# Reviewing a minibinder against a Bacteroidales DUF1987 protein

A glutamate sits between two tyrosines on the surface of the target, a DUF1987 domain-containing protein from Bacteroidales. It marks the meeting point of an acidic stretch of helix and a more mixed surface bearing a lysine, a valine and a serine. The binder is an 83-residue minibinder that lays two helices across this site. All structures and binding outcomes described here come from computation, not from measurement.

Target sequence: MKPLHIKARKDSPEISFDPNSGSFYLIGVSHPENVTTFYEPVLKWFLDFKDEIEKNGLGSQDKEITLRFFFKYINSASYKYMVTLFQLLQELFEIGVKIKIVWNYEPGDEDMAESGFELVEYSGLKAPFVCEESEELI

Starting binder sequence: DDDDDDDEDEDEIYELMEELQQYARLIMFYVVRVAEDARNGGDDRGRRRFRRRLRRLMSIIRDFLMVAARLLAAIRRAARRRR

A model of the two together, with the target as the first chain:
Amino acid sequence: MKPLHIKARKDSPEISFDPNSGSFYLIGVSHPENVTTFYEPVLKWFLDFKDEIEKNGLGSQDKEITLRFFFKYINSASYKYMVTLFQLLQELFEIGVKIKIVWNYEPGDEDMAESGFELVEYSGLKAPFVCEESEELI
Amino acid sequence: DDDDDDDEDEDEIYELMEELQQYARLIMFYVVRVAEDARNGGDDRGRRRFRRRLRRLMSIIRDFLMVAARLLAAIRRAARRRR
Repeated sequence: MKPLHIKARKDSPEISFDPNSGSFYLIGVSHPENVTTFYEPVLKWFLDFKDEIEKNGLGSQDKEITLRFFFKYINSASYKYMVTLFQLLQELFEIGVKIKIVWNYEPGDEDMAESGFELVEYSGLKAPFVCEESEELI
Repeated sequence: DDDDDDDEDEDEIYELMEELQQYARLIMFYVVRVAEDARNGGDDRGRRRFRRRLRRLMSIIRDFLMVAARLLAAIRRAARRRR
């Protein structure tokens, strides 16, 4: 899989999916003007990954993927895309991909922490999930 | 080609219907939890959770209604083209 890199903007997060390092993250604020256009390549990356695994098997894909989320703010339209993403991550987990999800929140942002747990509950995510307080992820 | 136009209309309608279903399921998820919070909430944490979930539910309902309006417009366009 080719890496995906999207630079942060004032209204959209930085996104980095790097299969070589096994480092995957979404960091920042999310209220882009066109949420669908912003998140389409993000979902497509994981859809293409799932297609590769289904066609070619796990193969040498024995590294654990740790996918990190650190939103300072997220609007409802972006949150809906996180639901879809979590459902896709669960599908990857079901076909045998080693995946762990880390949901970060700022000190005192209990609302963001609860939003992460609600994503797990709604999506039915069974992959390893950890909710961590962090002042800085990178 | 007329077939190309019909395919585009059907694809648009299907996609909007799928999006509407996604919002509807999310609405139901939050309706249940907001109602539960209203019955059980009495402390500060429960009241904060209730208010947060209610705000999210209202935003999801707004987005659902916008998708519904787009679906209605797409159906009306497809009907006009078939005349």

That glutamate is target E118, flanked by target Y79 and Y122. The binder's first helix brings L26, F29 and Y30 to this region, and Q22 and Y23 to target K80. Its second helix presents arginines to target E110, D111, E114 and E118. Each design below is made from the best one so far, the incumbent, and compared with it. All replacements are in the binder.

## R53I

Isoleucine replaces binder R53, a second-helix residue that lies against target E118 and forms a salt bridge with it. The design ranks worse, and the starting sequence remains the incumbent. I53 only grazes the glutamate, and binder R45 loses its salt bridge to target E114. A short hydrocarbon side chain probably offers too little to a surface this acidic.

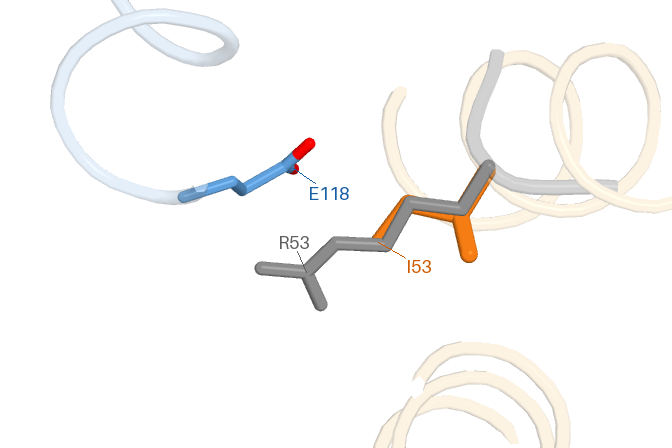
R53I beside target E118, with the old side chain in gray, the new one in orange and the target in blue. The close-ups each come from a single predicted structure, whose polar contacts are dashed; some don't hold up in repeat predictions, and the text doesn't count them.

## I60L

Binder I60, on the second helix, has no steady contact with the target and is exchanged for its isomer, leucine. This is predicted to strengthen binding, and the design becomes the incumbent. L60 rests against target S76, while binder Q22 adds packing against target K80. Leucine branches farther from the backbone and generally suits helices better, so both shape and helix stability may contribute.

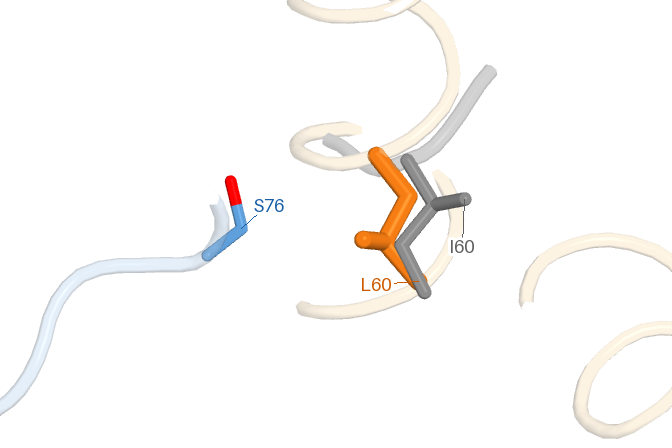
I60L and target S76.

## L26K

In the incumbent, binder L26 nestles among target K80, V83 and Y122 from the first helix. With lysine in its place, the design ranks far worse and is dropped. No reliable bound arrangement emerges, so the new contacts are unknown. The likely difficulty is a positive charge pushed into a largely nonpolar spot, next to the target's own lysine.

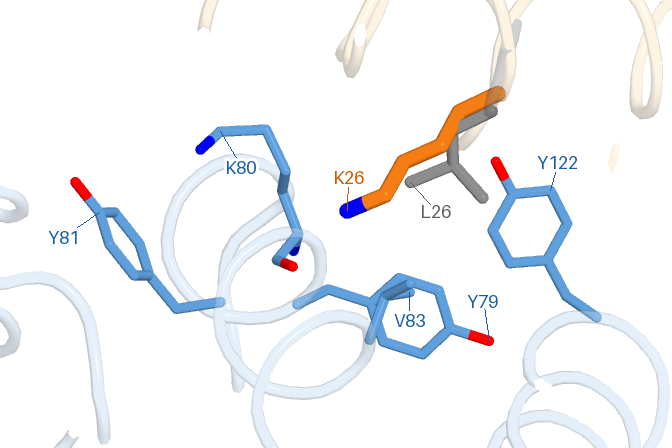
L26K laid onto the earlier design's pose, among target Y79, K80, Y81, V83 and Y122.

## E19W and R56T

Tryptophan replaces binder E19, which forms a salt bridge from the first helix to target K80. Threonine replaces binder R56, which reaches from the second helix to lie against target Y79 and hydrogen-bond to target S115. Together they are predicted to destabilize the complex greatly, and neither is kept.

W19 lies against target K80 and Y81, but T56 has no lasting contact, and binder L26 loses touch with target K80. Threonine is probably too short to do the arginine's work, although the cost cannot be divided between the replacements.

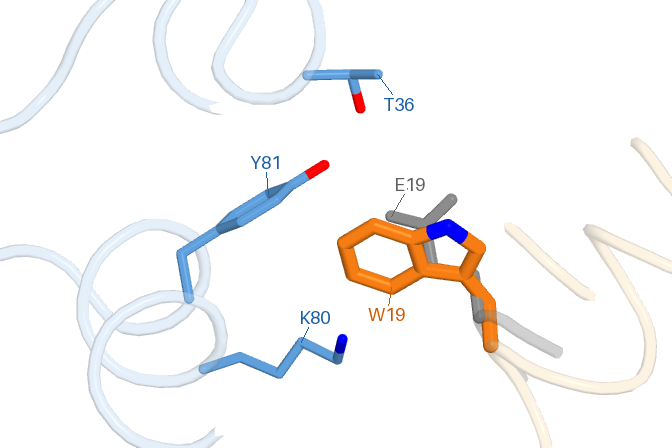
E19W with target T36, K80 and Y81.

## L60N

Asparagine takes the place of binder L60, the leucine resting against target S76. Binding is predicted to weaken, so leucine stays. N60 merely brushes target K80. Some contacts appear elsewhere, including a salt bridge from binder R56 to target E118, but binder Q22 and L26 both lose their hold on target K80. Asparagine is polar and a poorer helix former, and may support this end of the interface less well.

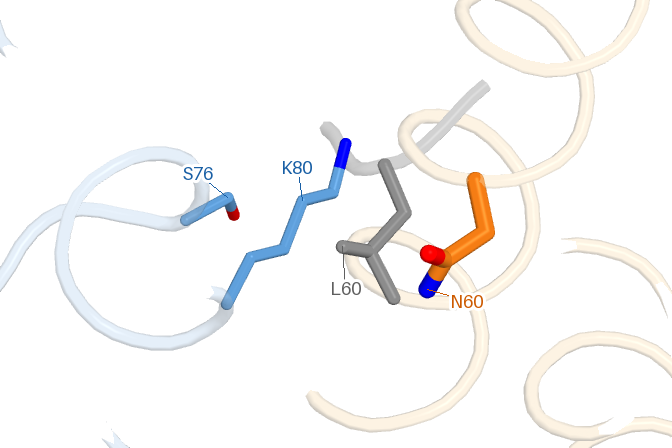
L60N near target S76 and K80.

## Y30F and S59V

Binder Y30, on the first helix, lies against target Y79 and E118 and hydrogen-bonds to both. It becomes phenylalanine, while binder S59, in faint contact with target S76 from the second helix, becomes valine. The pair ranks far worse and is discarded.

F30 preserves the ring packing without the hydrogen bonds, and V59 remains marginal. Binder D63 also loses hydrogen bonds to target S76 and the backbone of target A77. Removing the hydroxyl may leave polar target groups covered but unpartnered, though valine could also disturb the second helix.

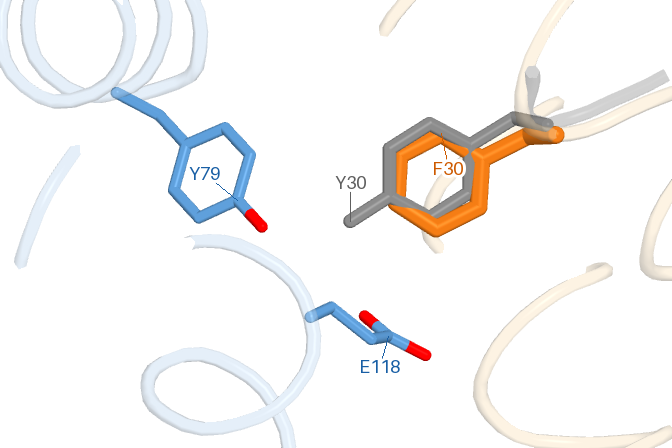
Y30F with target Y79 and E118.

## Y30R

Here binder Y30, the partner of target Y79 and E118, is replaced alone, by arginine. The change is predicted to destabilize the complex, and the incumbent stands.

R30 lies against target E118 and forms a salt bridge with it, but no longer engages target Y79. The binder shifts, and its L26 trades target K80 and V83 for target Y79. A complementary charge apparently cannot stand in for a ring and hydroxyl that fit both neighbors.

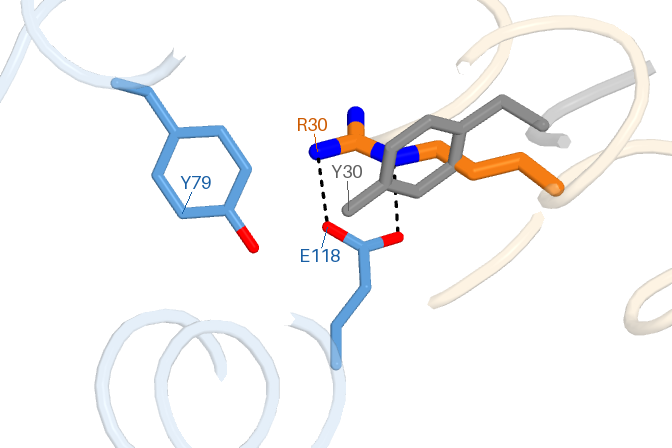
Y30R beside target Y79 and E118.

## Y23F

Binder Y23, which leans on target K80 from the first helix, loses its hydroxyl to become phenylalanine. The ranking is essentially unchanged, and tyrosine is retained. F23 contacts target A77 as well as K80, while binder D63 loses its hydrogen bond to target S76. The ring seems to be the useful part of this side chain.

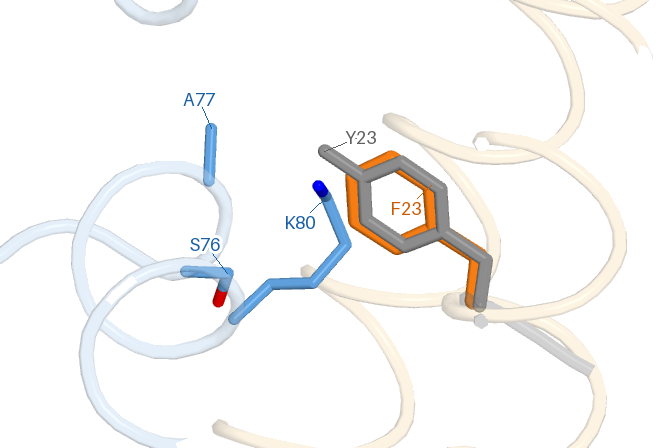
Y23F with target S76, A77 and K80.

## R25H and Y30D

Histidine replaces binder R25, a first-helix residue that skims target Y122, and aspartate replaces binder Y30 at target Y79 and E118. Predicted binding weakens sharply, and both replacements are set aside.

H25 hydrogen-bonds to the backbone of target Y122. D30 also bonds to that tyrosine, but the former contacts at position 30 are gone. Losing the ring and bringing a negative charge near target E118 is a plausible cause, although this design does not isolate it.

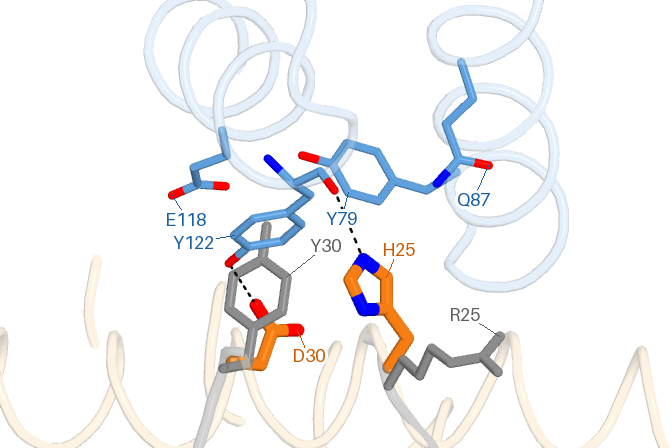
Y30D and R25H with target Y79, Q87, E118 and Y122.

## F29Y and R52K

Binder F29, lying against target E121 and Y122 from the first helix, becomes tyrosine. Binder R52, which forms salt bridges from the second helix to target D111, E114 and E118, becomes lysine. The result ranks worse than the incumbent and is not carried forward.

Y29 keeps its packing and adds a hydrogen bond to target E121. K52 still touches target D111 and hydrogen-bonds to target S115, but its only salt bridge is to target E118. Arginine's broad charged group may span this acidic cluster better, though the tyrosine could share the blame.

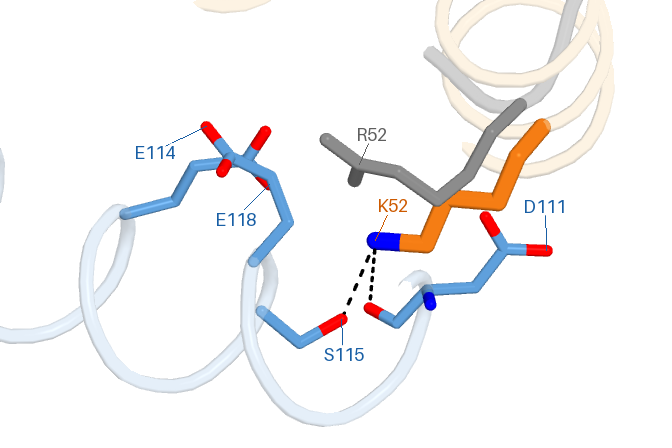
R52K among target D111, E114, S115 and E118.

## R53Y

Tyrosine replaces binder R53, which pairs with target E118 in the incumbent. The replacement is predicted to weaken binding, and arginine remains. Y53 lies against the glutamate, and binder R52 gains packing with target E114. Taken with R53I, this suggests that position 53 needs positive charge more than bulk.

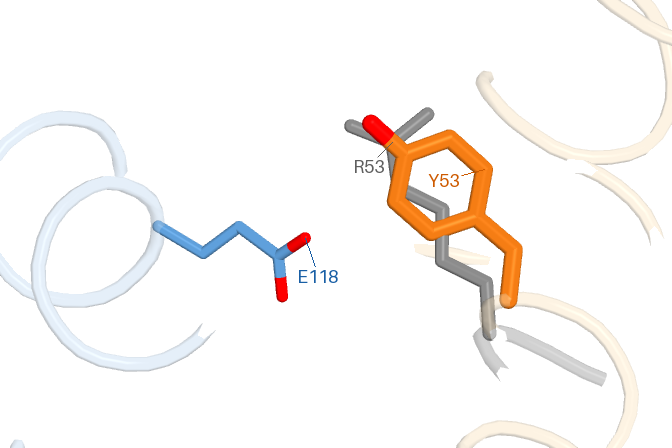
R53Y and target E118.

## Y23I and F29Y

Binder Y23, against target K80, becomes isoleucine, and binder F29, against target E121 and Y122, becomes tyrosine. A large destabilization of the complex is predicted, leaving the incumbent in place.

I23 still contacts target K80, and Y29 again adds a hydrogen bond to target E121. Binder Q22 moves its hydrogen bond from target K80 to T84, and binder D63 loses its bond to the backbone of target A77. Position 23 may prefer a flat ring, but F29Y has not been tested alone, so its share is unknown.

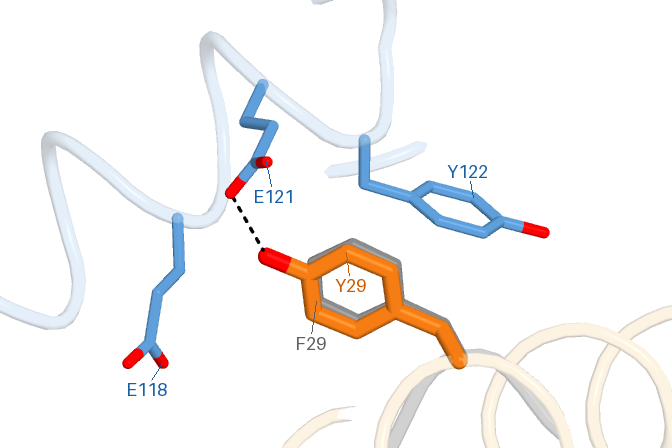
F29Y with target E118, E121 and Y122.

## E19Y and R53E

Binder E19 and R53 form salt bridges with target K80 and E118 respectively. With tyrosine at 19 and glutamate at 53, the design ranks worse and is not adopted.

The binder settles into a different pose, with Y19 against target N34 and E53 hydrogen-bonded to target Y122. Binder Q22 and Y23 leave target K80, which binder F29 now touches. Repulsion between binder E53 and target E118 would fit the other results at this position, but E19Y may also drive the move.

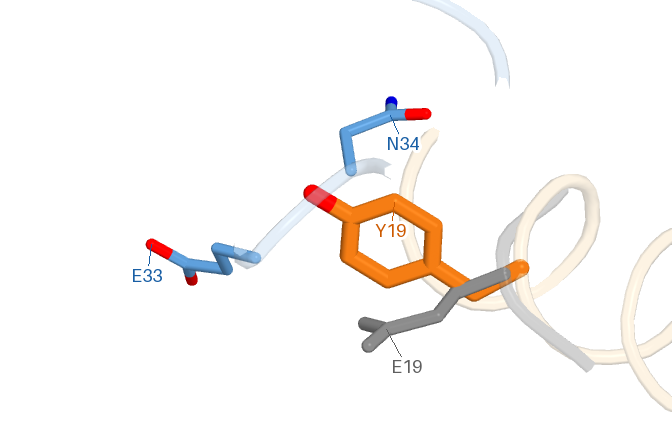
E19Y near target E33 and N34, with the old binder laid onto the new pose.

## E19Q

Glutamine replaces binder E19, removing the charge that pairs with target K80 while keeping a similar size. Predicted binding stays about level, and the incumbent is unchanged. Q19 makes only glancing contact with target T36 and K80, and binder D63 loses its hydrogen bond to target S76. The salt bridge appears dispensable, so its loss alone is unlikely to explain the designs containing E19W or E19Y.

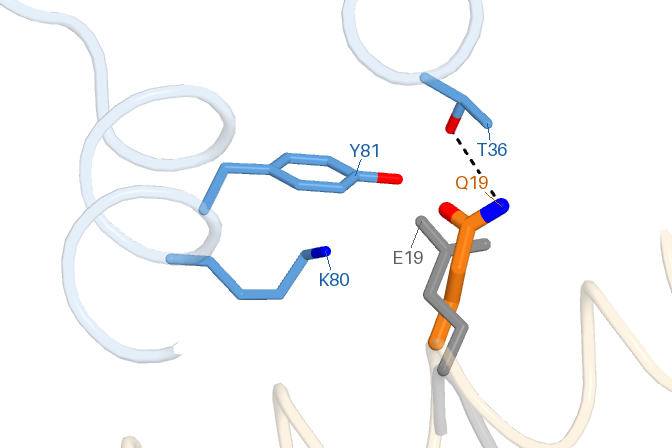
E19Q with target T36, K80 and Y81.

## Y23H and F29L

Histidine replaces binder Y23 at target K80, and leucine replaces binder F29 at target E121 and Y122. This combination ranks far worse, so both original residues stay.

H23 hydrogen-bonds to target K80 instead of lying against it, and L29 reaches only target Y122. Despite new packing elsewhere, binder Q22 and L26 lose their contacts with target K80. The smaller side chains probably cover the surface less well, though their effects cannot be separated.

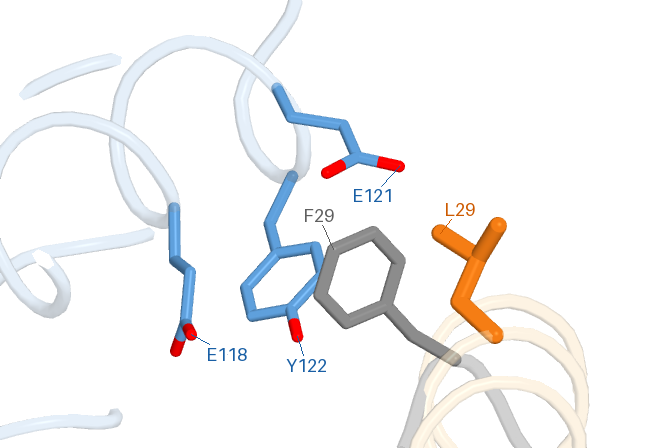
F29L beside target E118, E121 and Y122.

## E15Q and R25G

On the first helix, binder E15 has no persistent target contact and becomes glutamine, while binder R25, at the fringe of target Y122, becomes glycine. The pair is predicted to stabilize the complex, and this design takes over as incumbent.

Q15 still has no steady contact, and G25 remains marginal. The gains lie elsewhere: binder E19 hydrogen-bonds to target T36, binder Y23 meets target A77, and the backbone of binder L26 hydrogen-bonds to target Y122. Removing a bulky arginine may let the helix settle more snugly, despite glycine's usual cost to helices. The replaced residues' own contacts do not explain the gain, and neither can be credited alone.

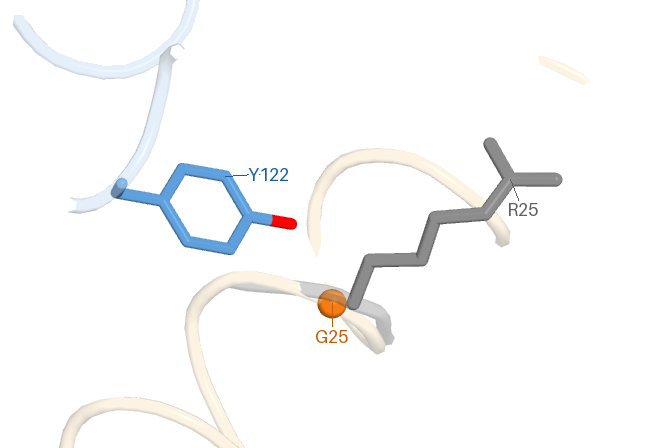
R25G and target Y122.

## The design carrying E15Q, R25G and I60L

The best design overall combines E15Q, R25G and I60L. It ranks far better than the start, and its interface is predicted with confidence.

Final binder sequence: DDDDDDDEDEDEIYQLMEELQQYAGLIMFYVVRVAEDARNGGDDRGRRRFRRRLRRLMSLIRDFLMVAARLLAAIRRAARRRR

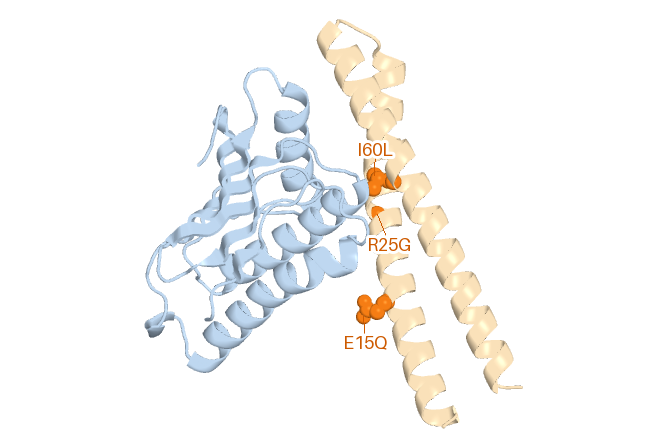
The whole final complex, with the target in pale blue, the binder in pale orange and the side chains that differ from the start as orange spheres.

## What this target wants from a binder

The predictions favor a nonpolar and aromatic face on the first helix. Binder L26 fits among target Y79, K80, V83 and Y122, and binder Y30 offers both ring and hydroxyl to target Y79 and E118. Tyrosine and phenylalanine serve about equally at binder position 23, beside target K80. Phenylalanine is the safest choice at binder position 29, although that evidence comes only from paired replacements.

On the second helix, they favor arginines facing the acidic patch. The case is clearest for binder R53 at target E118, with support from paired replacements for binder R52 and R56. Leucine outranks both isoleucine and asparagine at binder position 60, beside target S76.

The predictions argue against lysine at binder position 26, charged residues at 30 and loss of the positive charge at 53, whereas the negative charge at 19 appears optional. Every retained replacement falls at a position that had little or no target contact, which favors preserving the central residues and exploring around their edges.